# Substitutions in an antibody Fv directed at a small hydrophilic Actinoplanes protein

The starting design was an antibody Fv whose heavy and light chain loops lay across a helical surface of its target, a small hydrophilic protein from Actinoplanes.

Target sequence: MMIHRVGREPDVTRHDDDTAHRHRTSSTMHDTAAQLERTEALMHAAAERSPDPETKARQHALADRITAQAKAIDRRADDLDDA

Starting design: VH: EVQLVESGGGLVQPGGSLRLSCAASGFTGSNFNMNWVRQAPGKGLEWVGEIFIRPFNYTTHYAESVKGRFTISRDDSKNSLYLQMNSLKTEDTAVYYCARLPSRPVRGKNNDYRGDPWGQGTTVTVSS VL: DIVMTQTPLSLSVTPGQPASISCKSSQSLVVSSGYTYLNWVLQKPGQSPQRLIYEASNRDSGVPDRFSGSGSGTDFTLKISRVEAEDVGVYYCMQDLGDRTFGQGTKLEIK

This is the structural model for those sequences.
């Protein structure tokens, strides 16, 4: 009587690869967020050169929306690392 | 590990030209703005310029002291940064560093901090 | 350009004593989002510069907790609670709100 054992060993190499892939992806997302942060910093500096208070405030608000995008990207990257 | 290595410094006469290189390793250079910073002998640090990444059309910014004479470029396929210096003056004598200068720590592939070292610098001497 | 002014330009400190370095900017470095674009950089003798503090008060990885940054608007301070021999070097404030500029530097020595 022949007994065939069909078993699946956990693939520790695949698990490590999946974890490494997630960290590369989250690292790239954090890099993107940092780049957006640099861009919004320069926009804030440029807004201070505006001669008109209403225009200055509008330009700062635009830069703040970019900051919100950067924070959202960072949060998603953190969530990816936790998966 | 993150590493930046400058090269191309040397002795040049006023009015001459010189091209510096910075070789990056341990990170994907195309994802980061890159900067040149210089330090004249016995003096403080002076920012020279910044180049943005490809999605921002490689936009460049320069210190007023070098604008019109210096040009920053990059070759992402070689993970390299360049500084073309023309119309050199004795005031340009300095050690030249390349650096990323991110506004906050850059996380590594394991979501850990990888440090942001500057290069060791390359010396430019502009003298008659 | 945003002008950065440091005081003092030189410090001589007995080991174990505190040190304080002031930095003033010609323009506010705090933006409406709450970010503060002020950094502290140390250059030890014979070495390349290294960042100590980002966003005015956050220590970089590996920086001892005896270093602290504070300030808002245009006035910033770096404090070392107990100076050690390894702390010698030149300290620069640097703003990265606009095109980057550095203070003149403060040389810290042990006496």
């Amino acid at each position: 009587m022949m007994i065939h054992r069909v078993g699946r060993e956990p693939d520790v190499t695949r698990h490590d690869d999946d974890t490494a892939h997630r960290h590369r992806t989250s690292s790239t997302m954090h890099d993107t967020a940092a780049q957006l942060e640099r861009t919004e910093a320069l926009m804030h500096a440029a807004a201070e050169r505006s001669p008109d208070p209403e225009t200055k405030a509008r330009q700062h608000a635009l830069a703040d929306r970019i900051t919100a995008q950067a924070k959202a990207i960072d949060r998603r990257a953190d969530d990816l690392d936790d998966a | 590990e993150v590493q930046l290595v400058e090269s191309g410094g040397g002795l040049v006469q006023p009015g001459g030209s010189l091209r510096l290189s910075c070789a990056a390793s341990g990170f994907t250079g195309s994802n980061f703005n890159m900067n040149w910073v210089r330090q004249a002998p016995g003096k403080g640090l002076e920012w020279v310029g910044e180049i943005f990444i490809r999605p921002f059309n490689y936009t460049t910014h320069y210190a007023e002291s070098v604008k019109g004479r210096f040009t920053i470029s990059r070759d992402d396929s070689k993970n390299s940064l360049y500084l073309q210096m023309n119309s050199l003056k004795t005031e340009d004598t300095a050690v030249y560093y390349c650096a990323r200068l991110p506004s906050r720590p850059v996380r590594g592939k394991n979501n850990d901090y990888r440090g942001d070292p500057w290069g060791q610098g390359t010396t430019v001497t502009v003298s008659s | 350009d945003i002008v950065m002014t440091q005081t003092p330009l030189s410090l001589s400190v007995t080991p174990g004593q505190p040190a304080s370095i002031s930095c003033k900017s010609s323009q506010s470095l705090v933006v409406s989002s709450g970010y503060t674009y002020l950094n502290w950089v140390l250059q030890k003798p014979g070495q390349s510069p290294q960042r100590l503090i980002y966003e005015a008060s956050n220590r970089d990885s590996g920086v001892p907790d005896r270093f602290s940054g504070s300030g808002s608007g245009t006035d910033f301070t770096l404090k070392i609670s107990r100076v050690e021999a390894e702390d010698v070097g030149v300290y620069y404030c640097m703003q990265d709100l606009g095109d980057r500029t550095f203070g003149q530097g403060t040389k810290l020595e042990i006496k």

All structures and binding outcomes described here were predicted, not measured. Binder residues carry the prefix H: (heavy) or L: (light), and unprefixed residues belong to the target. Numbering runs sequentially along each chain rather than following an antibody scheme.

In the starting model, H:F32 lay against D31, while H:N33, H:I53 and H:F56 gathered around Q35. H:F52 covered L42. Salt bridges joined H:E50 to R38, H:R104 to E37 and D74, and H:R107 to D78. In the light chain, CDR-L1 met E37, E40, A41, H44, D64 and T67, and the CDR-L3 backbone hydrogen-bonded to R38. Each variant was built on the best design so far and compared with it.

## 1. H:F52->Q

The CDR-H2 substitution H:F52->Q caused a large predicted loss. The phenylalanine had rested against L42, whereas the glutamine variant could not be placed on the target with confidence. A flexible, polar amide was probably a poor replacement for an aromatic ring covering a leucine.

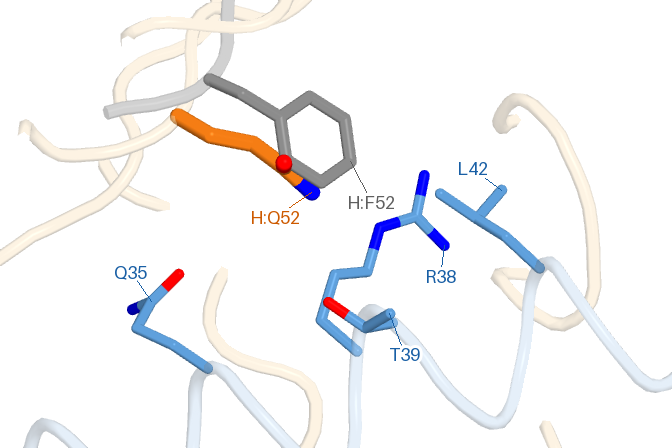
H:F52->Q near Q35, R38, T39 and L42, with the old side chain in gray, the new one in orange and target residues in blue. The close-ups each come from a single predicted structure, whose polar contacts are dashed; the text goes by what most predictions agree on, which may be fewer bonds.

## 2. L:Y37->M

With L:Y37->M in CDR-L1, predicted affinity fell sharply. The tyrosine had hydrogen-bonded to E40 and leaned on A41, and no reliable complex emerged without it. Methionine offers hydrophobic surface but has neither a flat ring nor a hydroxyl to donate to a carboxylate, which may explain the loss.

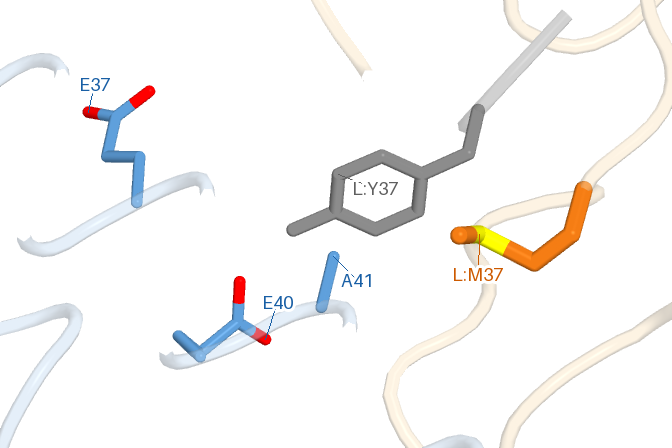
L:Y37->M beside target residues E37, E40 and A41.

## 3. H:R107->T, H:N110->Q, L:Y35->Q and L:R100->E

Combining H:R107->T, H:N110->Q, L:Y35->Q and L:R100->E was predicted to be severely damaging and left the binding mode uncertain. Previously, H:R107 had engaged H30 and D78, H:N110 had grazed H23, and L:Y35 had hydrogen-bonded to E37 while lying against it and T67. L:R100 had sat near the similarly charged R38, so a glutamate might seem attractive there. Any such benefit was hidden within the combination.

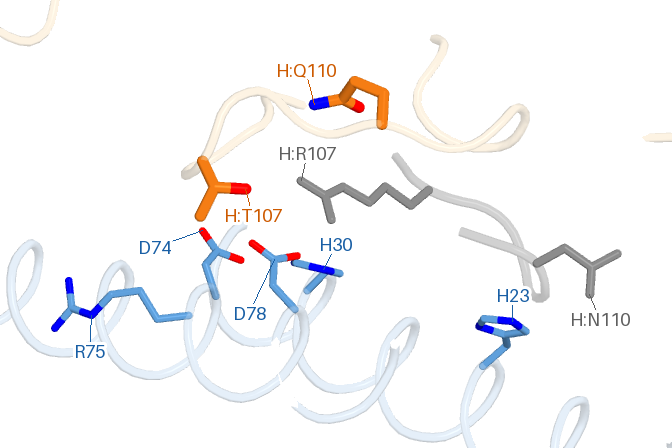
H:R107->T and H:N110->Q laid onto the earlier pose, with H23, H30, D74, R75 and D78.

## 4. H:R107->L

The CDR-H3 substitution H:R107->L was predicted to diminish binding. Arginine had lain along H30 and formed a salt bridge with D78, but leucine kept no consistent contact with the target. Hydrophobic bulk apparently could not replace a long side chain ending in a positive charge.

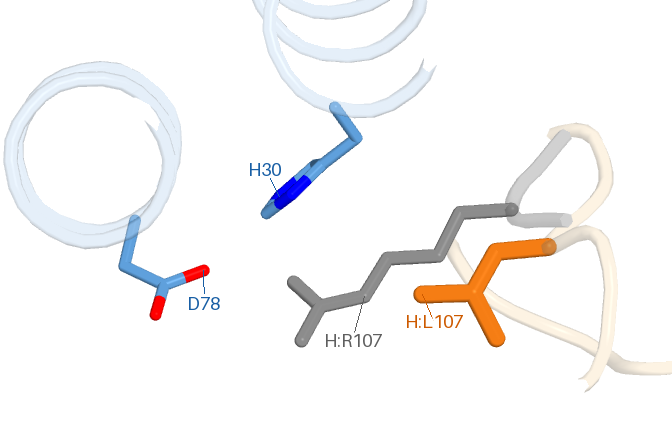
H:R107->L shown with H30 and D78 of the target.

## 5. H:N31->H and L:V31->H

A variant carrying H:N31->H and L:V31->H was much less likely to bind, by the model. H:N31 had only brushed D31 and Q35, while L:V31 had sat against H44. The variant had no dependable placement. A larger, polar ring may have crowded H44, although neither substitution was tested alone.

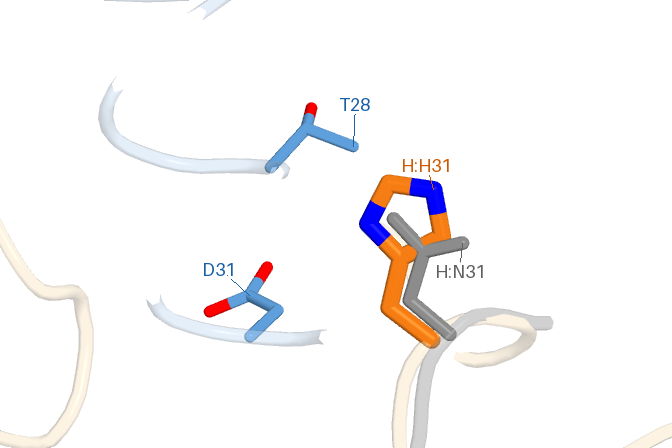
H:N31->H superimposed on the earlier pose, near T28 and D31.

## 6. H:R107->T

On its own, H:R107->T lowered predicted affinity. The arginine's contacts with H30 and D78 gave way to an uncertain binding mode. Threonine, like leucine, is uncharged and shorter than arginine, again suggesting a need for reach and charge. The loss was smaller than in variant 3, implying that the other substitutions there collectively added harm.

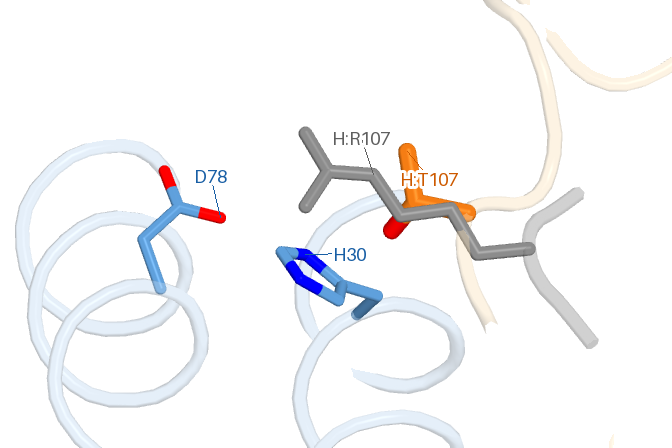
H:R107->T alongside target residues H30 and D78.

## 7. L:S32->Y

Introducing L:S32->Y into CDR-L1 gave a predicted loss. Serine had hydrogen-bonded to D64, whereas tyrosine merely pressed against it. Both carry a hydroxyl, but the short serine probably held its own at a more suitable distance from the carboxylate.

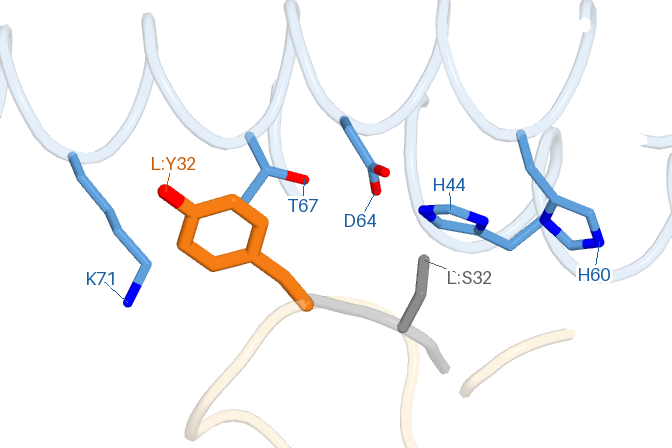
L:S32->Y among H44, H60, D64, T67 and K71.

## 8. H:N33->D, H:F56->Y, H:S103->A and L:V31->I

Together, H:N33->D, H:F56->Y, H:S103->A and L:V31->I were predicted to diminish binding greatly, and no convincing complex formed. Beforehand, Q35 had hydrogen-bonded with H:N33 and supported H:F56, H:S103 had skimmed E37, and L:V31 had contacted H44. Each change was chemically modest, but aspartate removes a hydrogen-bond donor and adds negative charge near an acidic surface. That was one possible cause, which this variant could not separate from the others.

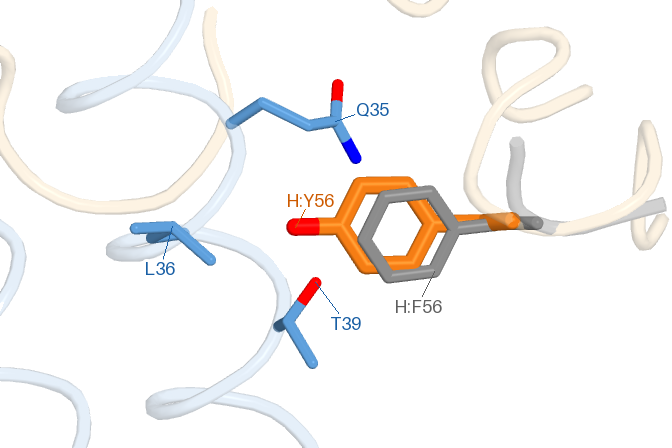
H:F56->Y placed on the earlier pose, with Q35, L36 and T39.

## 9. H:N31->R and L:D96->S

With H:N31->R and L:D96->S, predicted affinity rose. Where asparagine had only brushed D31 and Q35, arginine formed a salt bridge with D31 and a hydrogen bond with S27. L:S96 kept the backbone hydrogen bond to R38. Elsewhere, L:Q27 came to rest on E48, and L:L97 gained a backbone hydrogen bond to R38.

Both substitutions made the binder more positive, which may have suited this largely acidic site, but neither could be credited alone. Both were carried forward.

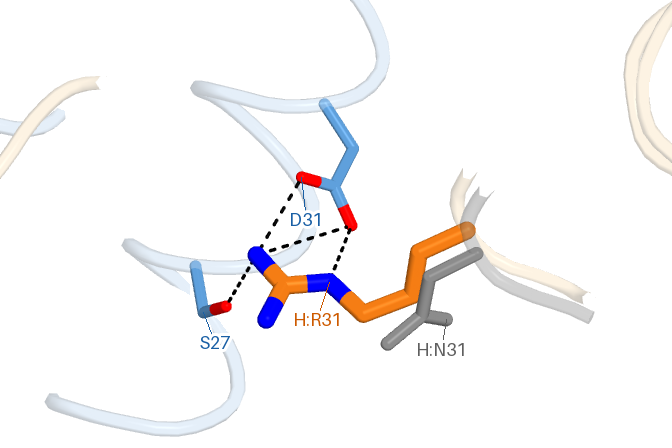
H:N31->R near S27 and D31, with the previous binder laid onto the new pose.

## 10. L:S96->W

The CDR-L3 substitution L:S96->W was predicted to be advantageous and was retained. Tryptophan made the same backbone hydrogen bond to R38 as serine and aspartate had. H:R31 gained packing against D31, while the framework residue H:H61 lost its contact with L42. These contacts did not clearly explain the gain.

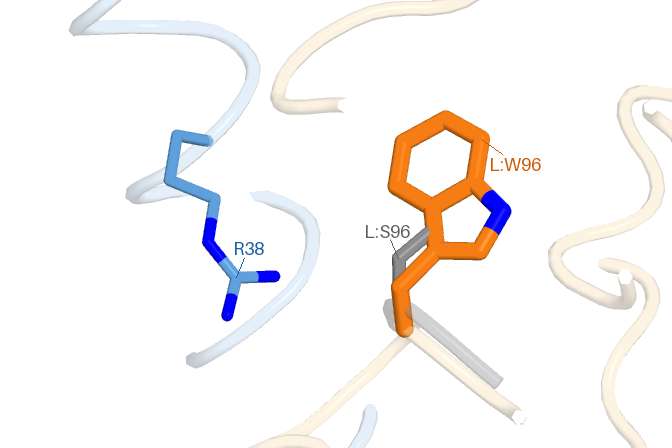
L:S96->W shown with target residue R38.

## 11. H:G29->F, H:R31->N, H:P55->L and L:D99->Q

The set H:G29->F, H:R31->N, H:P55->L and L:D99->Q was predicted to boost binding, and this variant became the best design so far. The binder shifted on the target. The restored H:N31 gave up the salt bridge but fitted against T28 and D31, hydrogen-bonding to both. H:F29, like the glycine, made no lasting contact, H:L55 newly grazed T32, and L:Q99 stayed at the fringe of R38 and L42.

Elsewhere, H:F32 settled on D31 and H:V106 on H30, and H:N33 added a backbone hydrogen bond to Q35. Packing was lost between H:S103 and R38, and between H:R104 and both A34 and E37. The benefit may have come from this overall reseating and could not be assigned to one substitution.

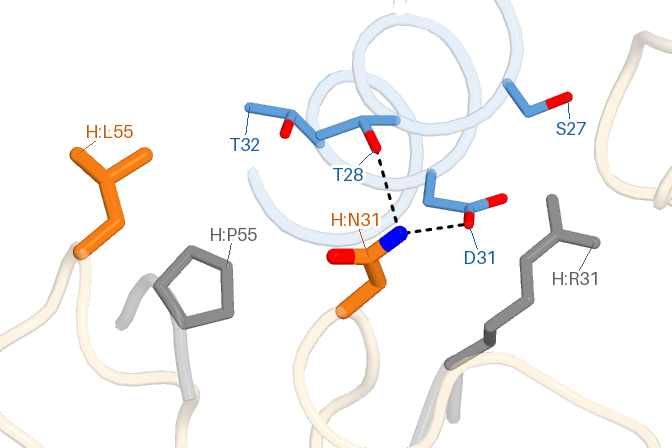
H:R31->N and H:P55->L with S27, T28, D31 and T32.

## 12. H:N31->H, H:N33->T, L:Y35->H and L:G98->W

After H:N31->H, H:N33->T, L:Y35->H and L:G98->W, predicted affinity fell steeply. H:H31 engaged R24 instead of T28 and D31, and H:T33 lost the asparagine's hold on Q35. L:H35 left T67 and scarcely reached E37. L:W98 lay against L42 but lacked the glycine's backbone hydrogen bond to R38. H:F56 also parted from L36, and H:V106 from H30. The new contacts apparently could not offset the disrupted hydrogen-bond network.

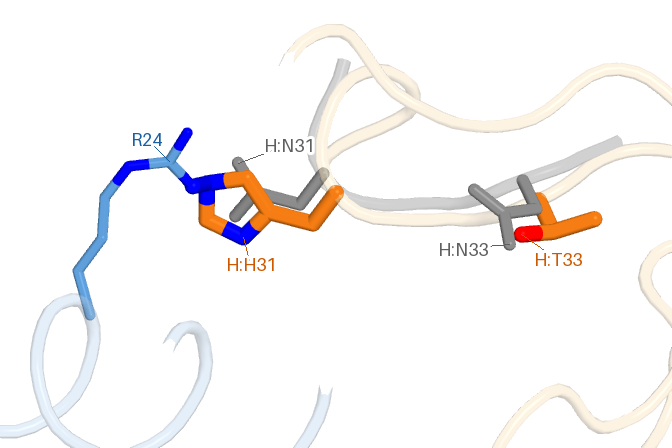
H:N31->H and H:N33->T with target residue R24, the previous binder overlaid on the new pose.

## 13. H:F52->D

The substitution H:F52->D made the Fv far less likely to bind, by the model. The ring had lain against R38 and L42, and with aspartate the complex was no longer well defined. Although an acid might in principle pair with R38, this result and variant 1 both suggested a need for broad nonpolar surface here.

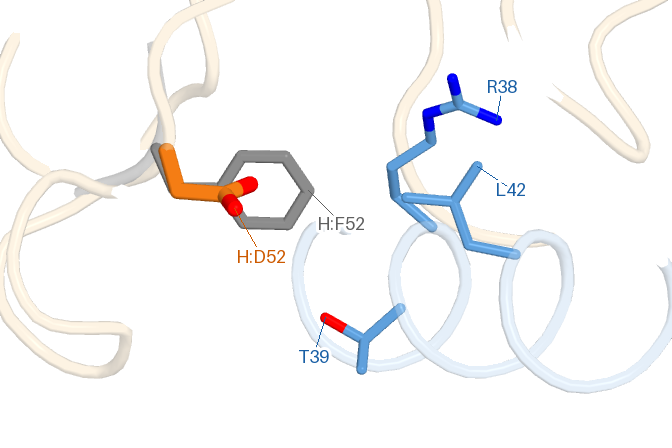
H:F52->D mapped onto the earlier pose, beside R38, T39 and L42.

## 14. L:Y37->W and L:G98->M

Pairing L:Y37->W with L:G98->M produced a large predicted loss, with no trustworthy binding geometry. L:Y37 had engaged E40 and A41, and L:G98 had made a backbone hydrogen bond to R38. Tryptophan is bulkier than tyrosine and lacks its hydroxyl, while replacing glycine can restrict a loop's conformation. Either change could have been responsible.

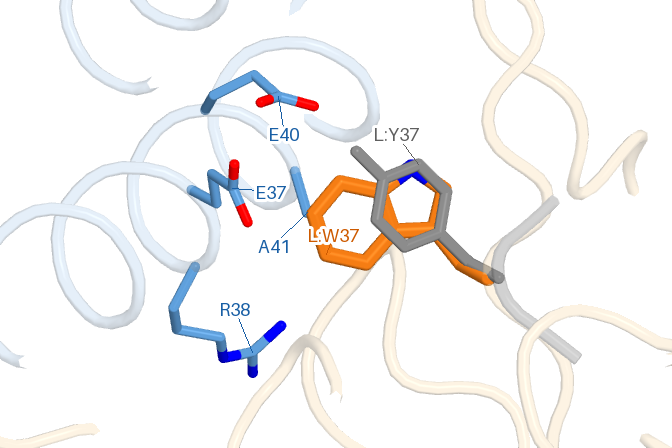
L:Y37->W laid onto the earlier pose, with E37, R38, E40 and A41.

## 15. L:Y37->R

The single substitution L:Y37->R was predicted to be highly damaging. Tyrosine's hydrogen bond to E40 and packing on A41 gave way to a complex that could not be reliably modelled. Charge complementarity with E40 was seemingly insufficient. As with methionine, the likely deficit was a rigid ring holding a donor in the proper place.

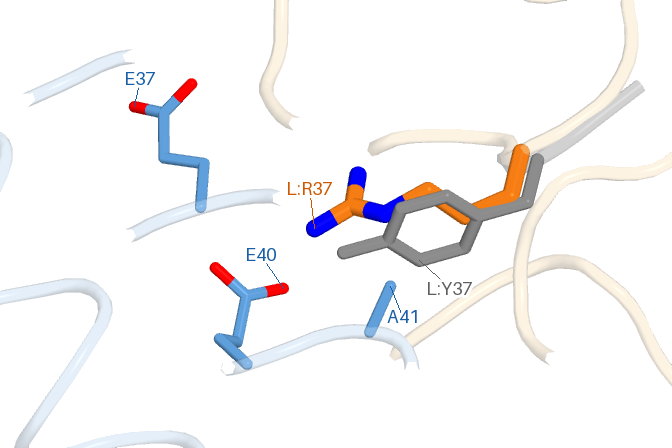
L:Y37->R superimposed on the earlier pose, near E37, E40 and A41.

## 16. H:R107->H and L:S33->T

With H:R107->H and L:S33->T, predicted affinity fell. Arginine had lain against H30 and D74 and paired with D78, whereas histidine only brushed E37. L:T33 rested on T67, where serine had made glancing contact with E40, D64 and T67. H:S103 gained contacts with Q35 and the R38 backbone, but H:V106 left H30. Losing the arginine plausibly outweighed the additions, in line with variants 4 and 6.

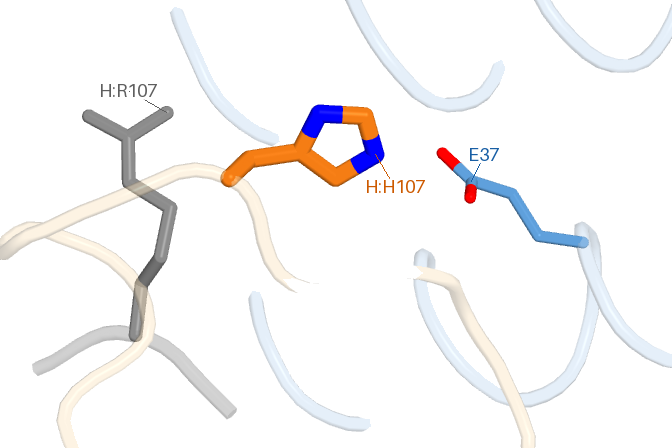
H:R107->H with E37, the previous binder laid onto the new pose.

## The best design and what the target favored

Variant 11 was the best design overall, with a large predicted gain over the start. It differed from the starting design by H:G29->F, H:P55->L, L:D96->W and L:D99->Q, and its interface was modelled with confidence.

Final design: VH: EVQLVESGGGLVQPGGSLRLSCAASGFTFSNFNMNWVRQAPGKGLEWVGEIFIRLFNYTTHYAESVKGRFTISRDDSKNSLYLQMNSLKTEDTAVYYCARLPSRPVRGKNNDYRGDPWGQGTTVTVSS VL: DIVMTQTPLSLSVTPGQPASISCKSSQSLVVSSGYTYLNWVLQKPGQSPQRLIYEASNRDSGVPDRFSGSGSGTDFTLKISRVEAEDVGVYYCMQWLGQRTFGQGTKLEIK

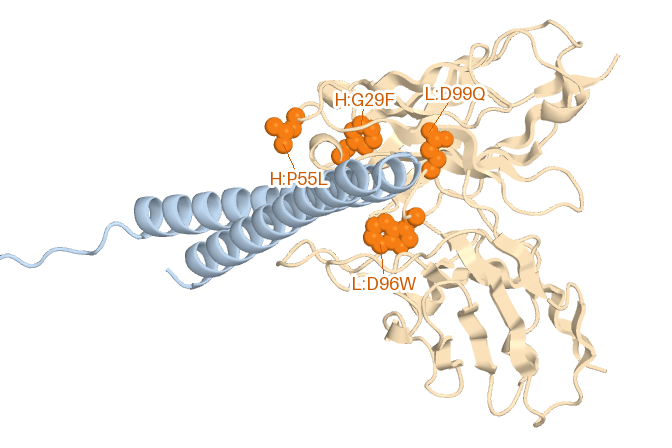
The whole final complex, with the target in pale blue, the binder in pale orange and side chains that differ from the start as orange spheres.

The predictions most clearly favored a nonpolar aromatic ring at H:52 against R38 and L42, and a tyrosine at L:37 serving both E40 and A41. Single substitutions also supported a long, positive side chain at H:107 reaching past H30 to D78, and a small hydrogen-bond donor at L:32 facing D64.

Around these positions, the best model placed asparagines at H:31 and H:33 against T28, D31 and Q35, paired H:E50 with R38 and H:R104 with E37, and held R38 with the CDR-L3 backbone, including the glycine at L:98. These preferences were less certain because they rested on contacts or combined substitutions. Tryptophan was favored over serine at L:96 for reasons the contacts left unclear.

Overall, the predictions favored preserving the central side chains and varying positions that met the target lightly or through their backbone. They argued against polar or acidic replacements at H:52, shorter side chains at H:107, a bulky ring at L:32, and giving up a well-fitted aromatic residue merely to place an opposite charge near R38 or E40.